A minibinder for bacterial 2-C-methyl-D-erythritol 2,4-cyclodiphosphate synthase

The starting design was a 63-residue helical minibinder with no clearly defined seat on its target, 2-C-methyl-D-erythritol 2,4-cyclodiphosphate synthase, a bacterial enzyme of isoprenoid synthesis. Every structure and every change in binding described here came from a computer model's assessment of predicted interfaces, and none was measured.

The target sequence: MKDIRTGLGYDLHRLEAGRPFILGGIHIPADFGPVGYSDGDALIHAICDAMIGALSLGDIGQHFPDTDPEFKGINSMILLEKTMNLVRKHGYSINNIDSTVILESPRISPYMDPIKESLAGVLGIPADRISVKATTNERVDATGEGRAIAVYTSILLIK

The starting binder: RKLYSKEELFKKAYDIVEYSKGSTEKIILKQFKSYLKYFGGDKEKYKEVEEYIKEYLEKIKKQ

Computed backbone of the complex, before any changes:
Amino acid sequence: MKDIRTGLGYDLHRLEAGRPFILGGIHIPADFGPVGYSDGDALIHAICDAMIGALSLGDIGQHFPDTDPEFKGINSMILLEKTMNLVRKHGYSINNIDSTVILESPRISPYMDPIKESLAGVLGIPADRISVKATTNERVDATGEGRAIAVYTSILLIK
Amino acid sequence: RKLYSKEELFKKAYDIVEYSKGSTEKIILKQFKSYLKYFGGDKEKYKEVEEYIKEYLEKIKKQ
Repeated sequence: MKDIRTGLGYDLHRLEAGRPFILGGIHIPADFGPVGYSDGDALIHAICDAMIGALSLGDIGQHFPDTDPEFKGINSMILLEKTMNLVRKHGYSINNIDSTVILESPRISPYMDPIKESLAGVLGIPADRISVKATTNERVDATGEGRAIAVYTSILLIK
Repeated sequence: RKLYSKEELFKKAYDIVEYSKGSTEKIILKQFKSYLKYFGGDKEKYKEVEEYIKEYLEKIKKQ
């Protein structure tokens, strides 16, 4: 009998001029990018948050605190790899991931397939088990005003 | 979709490695596999970029 767990992750980062825009491990052309203690990759962070939540092990900040110099400026793919190791340690595998990126600009649709391939490579799952979607926030709030990026992620783990 | 030149692919790799700390060859190559598949086009250009990434990562490990 399979053991099934759902996880929900959320992350938000301010956008600031002069920072690289990195999402799902892909550098997207833009004159601005997310602010973070790590490289600011909100998609990876929301995925990690969902994985940790599905295991009932807290949240991403408890596992990768922004007070630990090890994580300052870190490539978020390293956080993803560490989190996947935690999932495997608990005997689970990933069934699927479904993420929604809330962002006004830049357009990320040309990068959706590269993003899924990048994530799939680190997670060790087929790219068709990863869905990444984008929407604006209809000019409402910080995300709708182009001042932030937000990501929601749903994950299904199976044992 | 737009194909990146060899120089554009080198810059993408360089920017990620320089901006992000703790990158390993394994992780960087996994990240760039999708770039090379969707934006690299030419297999010769693909190989050259991949070899550059490996050499660059070895070089910075000595720092």

Each step made a few swaps in the working design, the best binder found up to that point, and was judged against it.

Step 1. The binder's Tyr19 went to Leu in the first helix, while Ile27 went to Tyr and Tyr35 to His in the second. The combination was predicted to be damaging. Neither version docked convincingly, so there were no dependable contacts to explain why.

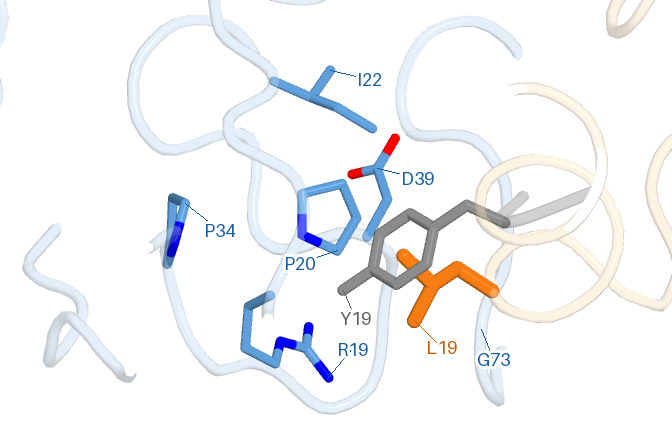
Tyr19 to Leu near the target's Pro20, Ile22 and Asp39, with the old side chain gray, the new one orange and target residues blue. Here and below, any dashes link polar atoms that lie close in one sampled model; the text counts only contacts that most of the models share.

Step 2. Tyr19 to Thr, Gln31 to Met and Tyr38 to Leu were together expected to hurt. They removed two aromatic rings and an amide from the binder's helices, and its position on the target remained uncertain.

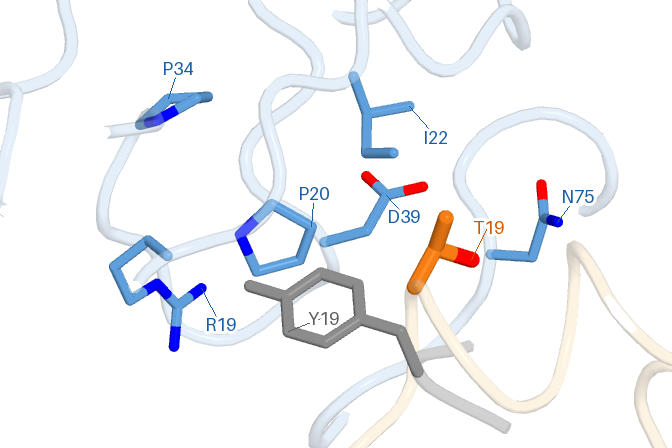
Tyr19 to Thr, with the target's Pro20, Ile22 and Asp39.

Step 3. Two loop swaps, Arg1 to Leu and Ser20 to Asn, were computed to be unfavorable. A hydrophobic first residue and a short amide between the helices still left the binder without a settled site.

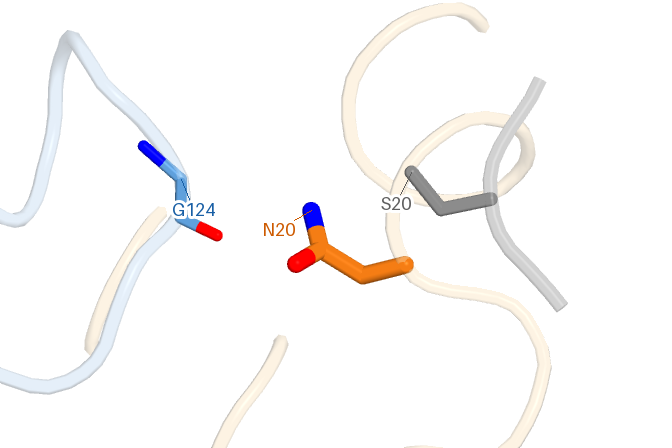
Ser20 to Asn near the target's Gly124, with the old binder laid onto the new pose.

Step 4. Ser23 to Trp in the loop, with Lys37 to Met and Tyr38 to Trp in the second helix, was predicted to be damaging. Large hydrophobic side chains can anchor an interface, but these produced no reliable placement.

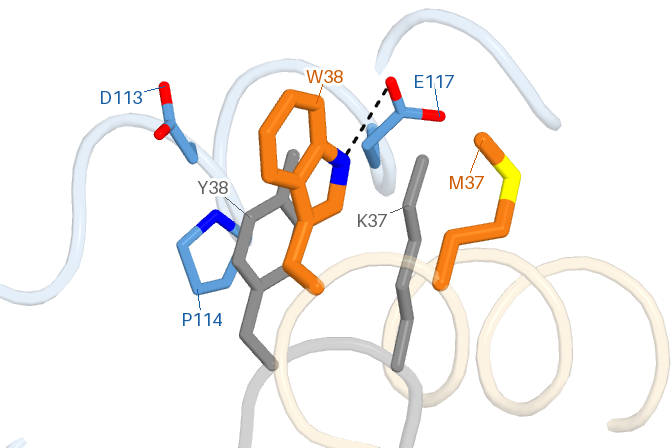
Tyr38 to Trp and Lys37 to Met, beside the target's Asp113, Pro114 and Glu117.

Step 5. Glu18 to Lys and Lys26 to Glu reversed one charge on each helix, and the pair was expected to hurt. The net charge was unchanged, and the docking was still unresolved.

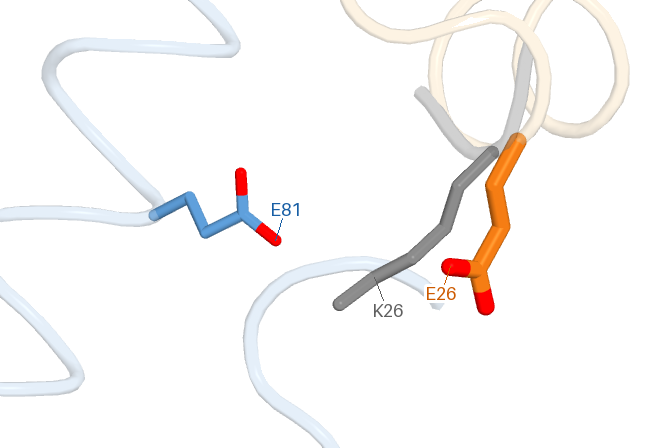
Lys26 to Glu, with the target's Glu81.

Step 6. With Arg1 to Trp, Lys12 to Leu and Lys21 to His, the computed result was unfavorable. Removing three positive charges yielded no trustworthy interface, and the starting binder remained the working design.

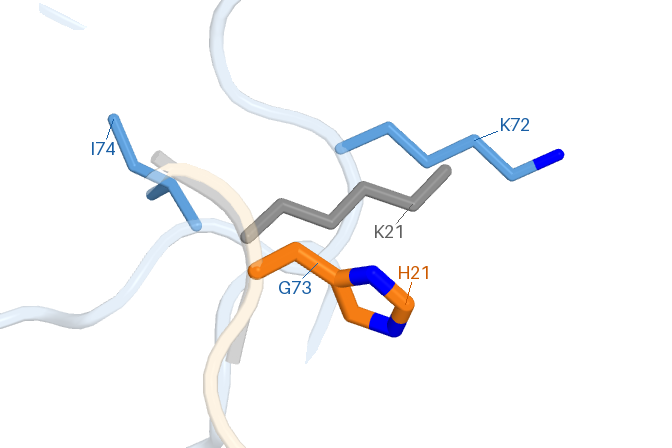
Lys21 to His, beside the target's Lys72, Gly73 and Ile74.

Step 7. Lys12 to Ile, Ser20 to Gln and Ser34 to Ile were predicted to be highly advantageous. The previously unplaced binder now had a definite pose. Ile12, on its first helix, lay against the target's His27. Gln20, in its loop, nestled against the target's Ile22, Asp39 and Asn75 and hydrogen-bonded to His27 and Asp39. Ile34, on its second helix, rested on the target helix bearing Pro114, Glu117 and Ser118.

The isoleucines plausibly supplied nonpolar packing surface, while glutamine offered a far-reaching amide that could both donate and accept hydrogen bonds. Their individual shares could not be separated. All three swaps entered the working design.

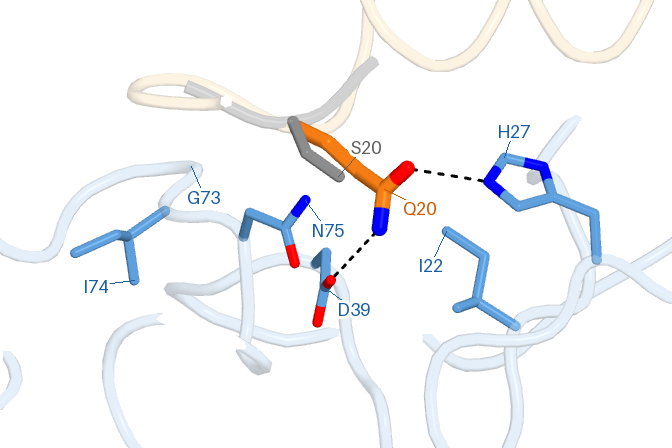
Ser20 to Gln among the target's Ile22, His27, Asp39 and Asn75.

Step 8. Gln20 to Asn and Tyr38 to Arg were expected to hurt badly. The defined pose disappeared, along with Gln20's hydrogen bonds. Binder Tyr38 had covered the target's Pro114 and hydrogen-bonded to Glu117. Asparagine, one carbon shorter than glutamine, may have fallen short of its partners, and arginine lacked a ring to lay against the proline. Either swap could have been responsible.

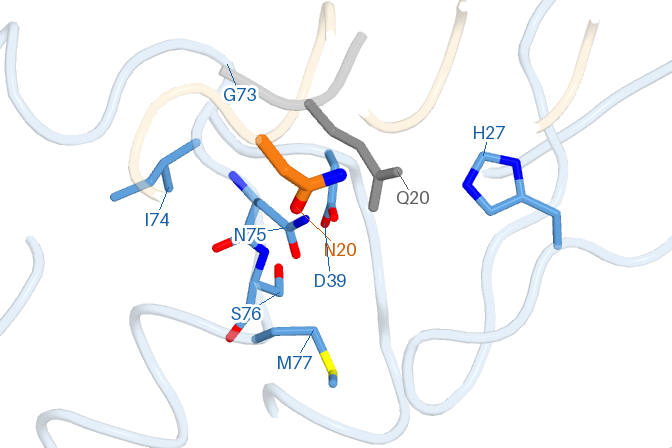
Gln20 to Asn near the target's His27, Asp39 and Asn75, with the variant laid onto the earlier design's pose.

Step 9. Tyr35 to Glu and Phe39 to His, both on the second helix, were computed to be favorable. Glu35 gave up the tyrosine's packing against the target's Ile26 and His27 but still hydrogen-bonded to the His27 backbone. His39 met the target's Tyr111, whereas the phenylalanine had found no consistent partner.

Elsewhere, binder Tyr19 settled onto the target's Ile22 and Asp39, and Gln20 added a hydrogen bond to Asn75. Binder Leu3 left Pro110 and Tyr111, and Tyr4 lost its bond to the His27 backbone. The predicted gain may thus have come partly from a better-seated loop region. Both swaps were carried into the working design.

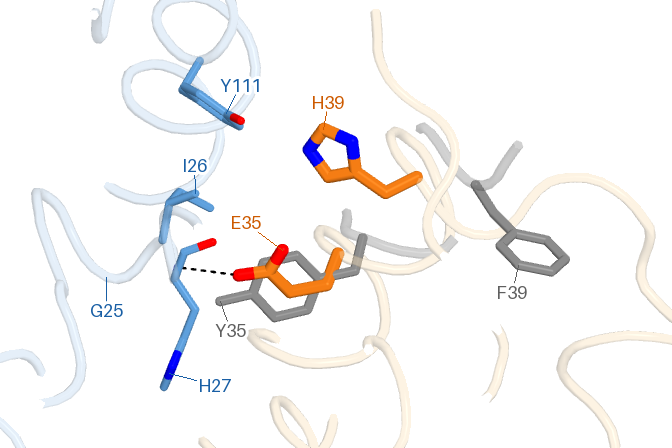
Tyr35 to Glu and Phe39 to His, with the target's Ile26, His27 and Tyr111.

Step 10. The pairing of Tyr4 to Gln with Lys21 to Arg was predicted to be severely damaging. Gln4 did not replace the tyrosine's contact with the target's Pro29. Arg21 kept the backbone-to-backbone hydrogen bonds to the target's Gly73 and Asn75, and even added a bond to the Lys72 backbone. However, binder Tyr19 shifted from Ile22 and Asp39 to Arg19, and binder Ile27 left Met77. The lost packing apparently outweighed one extra hydrogen bond.

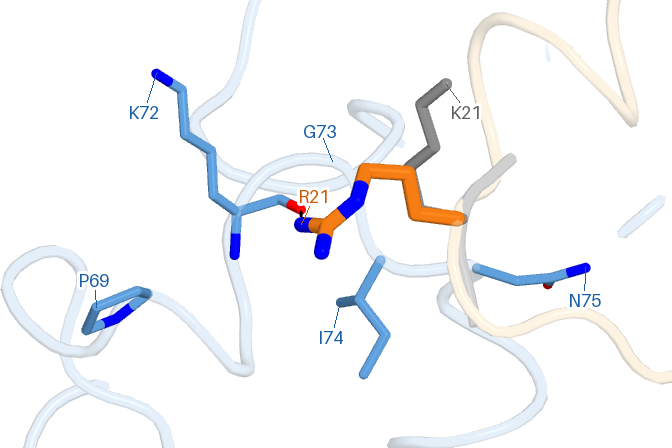
Lys21 to Arg beside the target's Lys72, Gly73 and Asn75.

Step 11. Ile12 to Arg, Lys30 to Ala and Glu35 to Gln were expected to hurt. Arg12 still lay against the target's His27, and Gln35 still bonded to its backbone. The clear loss was binder Lys30's hydrogen bond to the backbone of Gly121, which alanine's methyl group could not make. That was a plausible cause, though not an isolated one. New contacts from binder Tyr4, Asp15 and Tyr19 did not compensate.

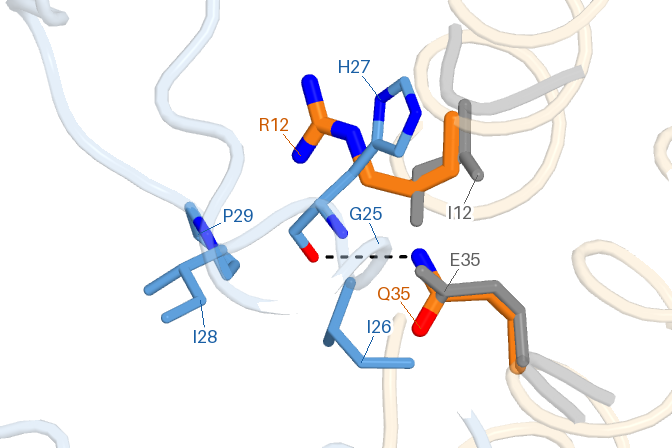
Glu35 to Gln and Ile12 to Arg, around the target's Ile26, His27 and Pro29.

Step 12. For Lys21 to Gln with Glu35 to Trp, the computed outcome was strongly unfavorable. Gln21 preserved the backbone pairing with the target loop. Trp35 only grazed the target's Ile26 and His27 and lost the hydrogen bond that tyrosine, glutamate and glutamine had all made. Binder Leu3 gained contacts with Pro110, Tyr111 and Pro114, but Ile16 left His27, and Tyr19 left Ile22 and Asp39. The bulky indole may have nudged the binder out of register.

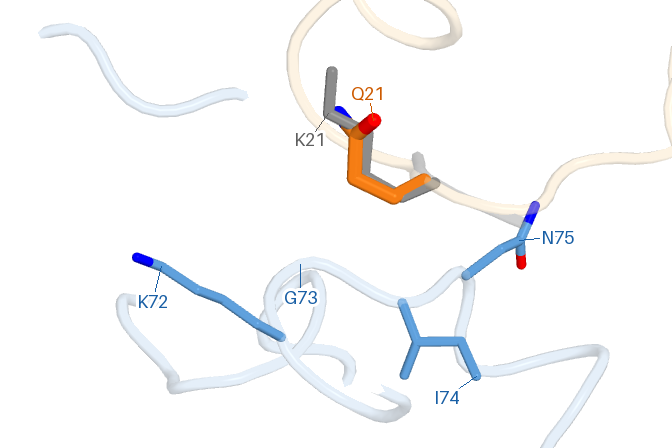
Lys21 to Gln, with the target's Lys72, Gly73 and Asn75.

Step 13. Ser23, Lys37 and Tyr38 each went to Arg, a change predicted to be very damaging. The binder could no longer be placed reliably. Its Ser23 had hydrogen-bonded to the target's Asn75, its Lys37 had formed a salt bridge with Glu117, and its Tyr38 had lain on Asp113 and Pro114 while bonding to Glu117. Arginine might seem suited to this acidic patch, but both variants carrying Arg38 lost their pose, suggesting that charge could not replace the ring's fit.

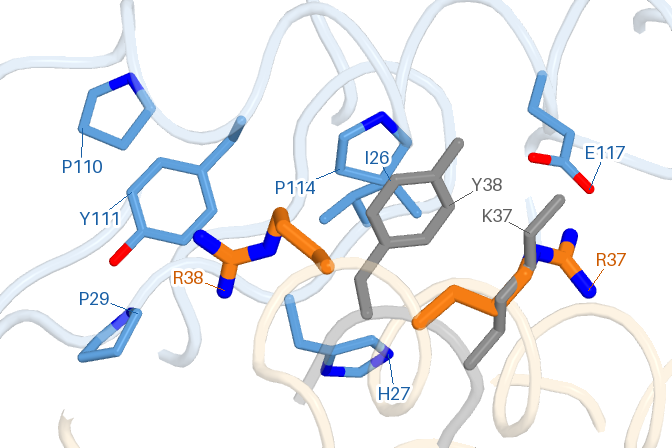
Tyr38 to Arg and Lys37 to Arg near the target's Pro114 and Glu117, with the variant laid onto the earlier design's pose.

Step 14. Tyr19 to Asn and Ser23 to Ala were expected to hurt considerably. The tyrosine had spanned the target's Pro20, Ile22 and Asp39, while the smaller Asn19 merely brushed Gly73. Ala23 had no hydroxyl to bond with Asn75. Binder Gln20 also lost its Ile22 contact and its bond to Asp39, and Ile27 left Met77. Although new hydrogen bonds appeared elsewhere, the changes suggested that the replaced residues had helped hold the loop in place.

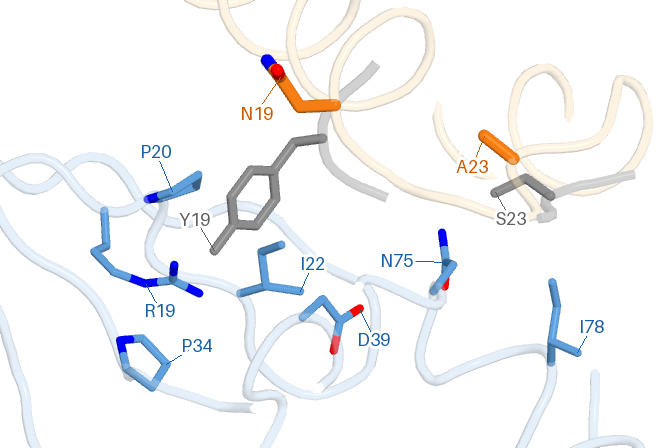
Tyr19 to Asn and Ser23 to Ala, with the target's Pro20, Ile22, Asp39 and Asn75.

Step 15. Three conservative-looking swaps, Gln20 to Glu, Lys21 to Arg and Ile34 to Val, were computed to be highly unfavorable. The docking became uncertain again. Glutamate matched glutamine's length, but would have put a negative charge beside the target's Asp39 with no amide to donate a hydrogen bond. Valine offered less surface to Pro114, Glu117 and Ser118. The clash of charges was a likely explanation, though it was not tested alone.

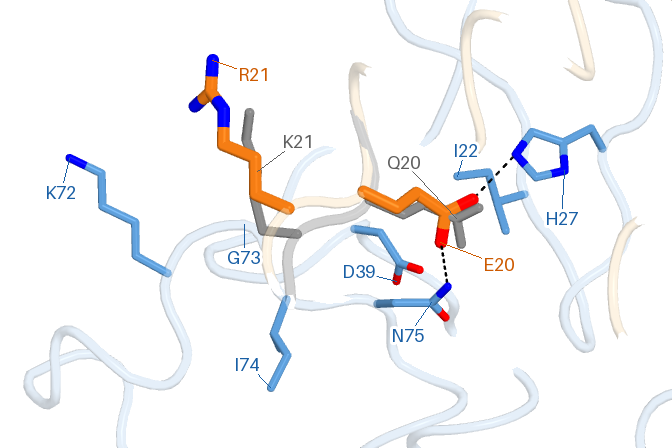
Gln20 to Glu and Lys21 to Arg, among the target's His27, Asp39, Gly73 and Asn75.

Step 16. Gln20 to Ser with Ser23 to Thr was predicted to be heavily damaging. Ser20 kept none of the glutamine's contacts, and Thr23 touched the target's Ile78 instead of bonding to Asn75. Binder Lys21, though unchanged, lost its backbone pairing with Gly73 and Asn75. The loop's side-chain and backbone bonds therefore seemed to depend on one another.

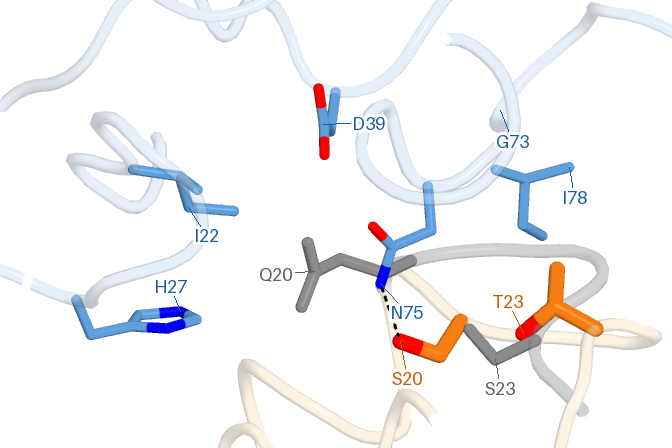
Gln20 to Ser and Ser23 to Thr, with the target's His27, Asp39, Asn75 and Ile78.

The best design overall was the one from step 9, carrying Lys12 to Ile, Ser20 to Gln, Ser34 to Ile, Tyr35 to Glu and Phe39 to His. It had a confidently modelled interface and was predicted to be far more favorable than the start.

The final binder: RKLYSKEELFKIAYDIVEYQKGSTEKIILKQFKIELKYHGGDKEKYKEVEEYIKEYLEKIKKQ

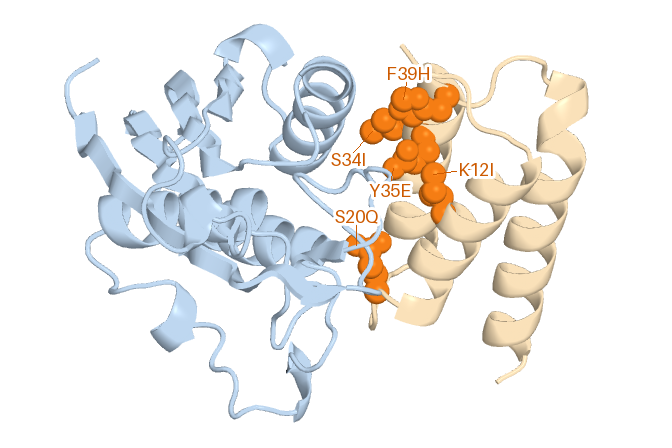
The whole final complex, with the target pale blue, the binder pale orange and the side chains that differ from the start as orange spheres.

On this target, the predictions favored a binder loop fitted closely against His27, Asp39 and Asn75. At binder position 20 they favored glutamine, a long, neutral amide able to bond to all three. Around it, they favored an aromatic ring at 19 over the target's Pro20 and Ile22, a small hydroxyl at 23 for Asn75, and lysine at 21 with its backbone paired to Gly73 and Asn75.

Along the binder's helices, the preferred design used nonpolar side chains at 12 and 16 against the target's His27, at 27 against Met77 and Ile78, and at 34 against Pro114. It placed rings at 4, 38 and 39 on Pro29, Pro114 and Tyr111, respectively. Binder Lys30, Gln31 and Glu35 bonded to exposed target backbone, while Lys37 and Tyr38 engaged Glu117.

The predictions disfavored variants with a shorter or acidic residue at 20, a small one at 19, arginine at 21 or 38, tryptophan at 35, or no ring at 4. Because swaps always came in groups, these were warnings about combinations rather than verdicts on single residues. Across them, new contacts elsewhere never made up for loosening the binder's loop and its neighboring tyrosine.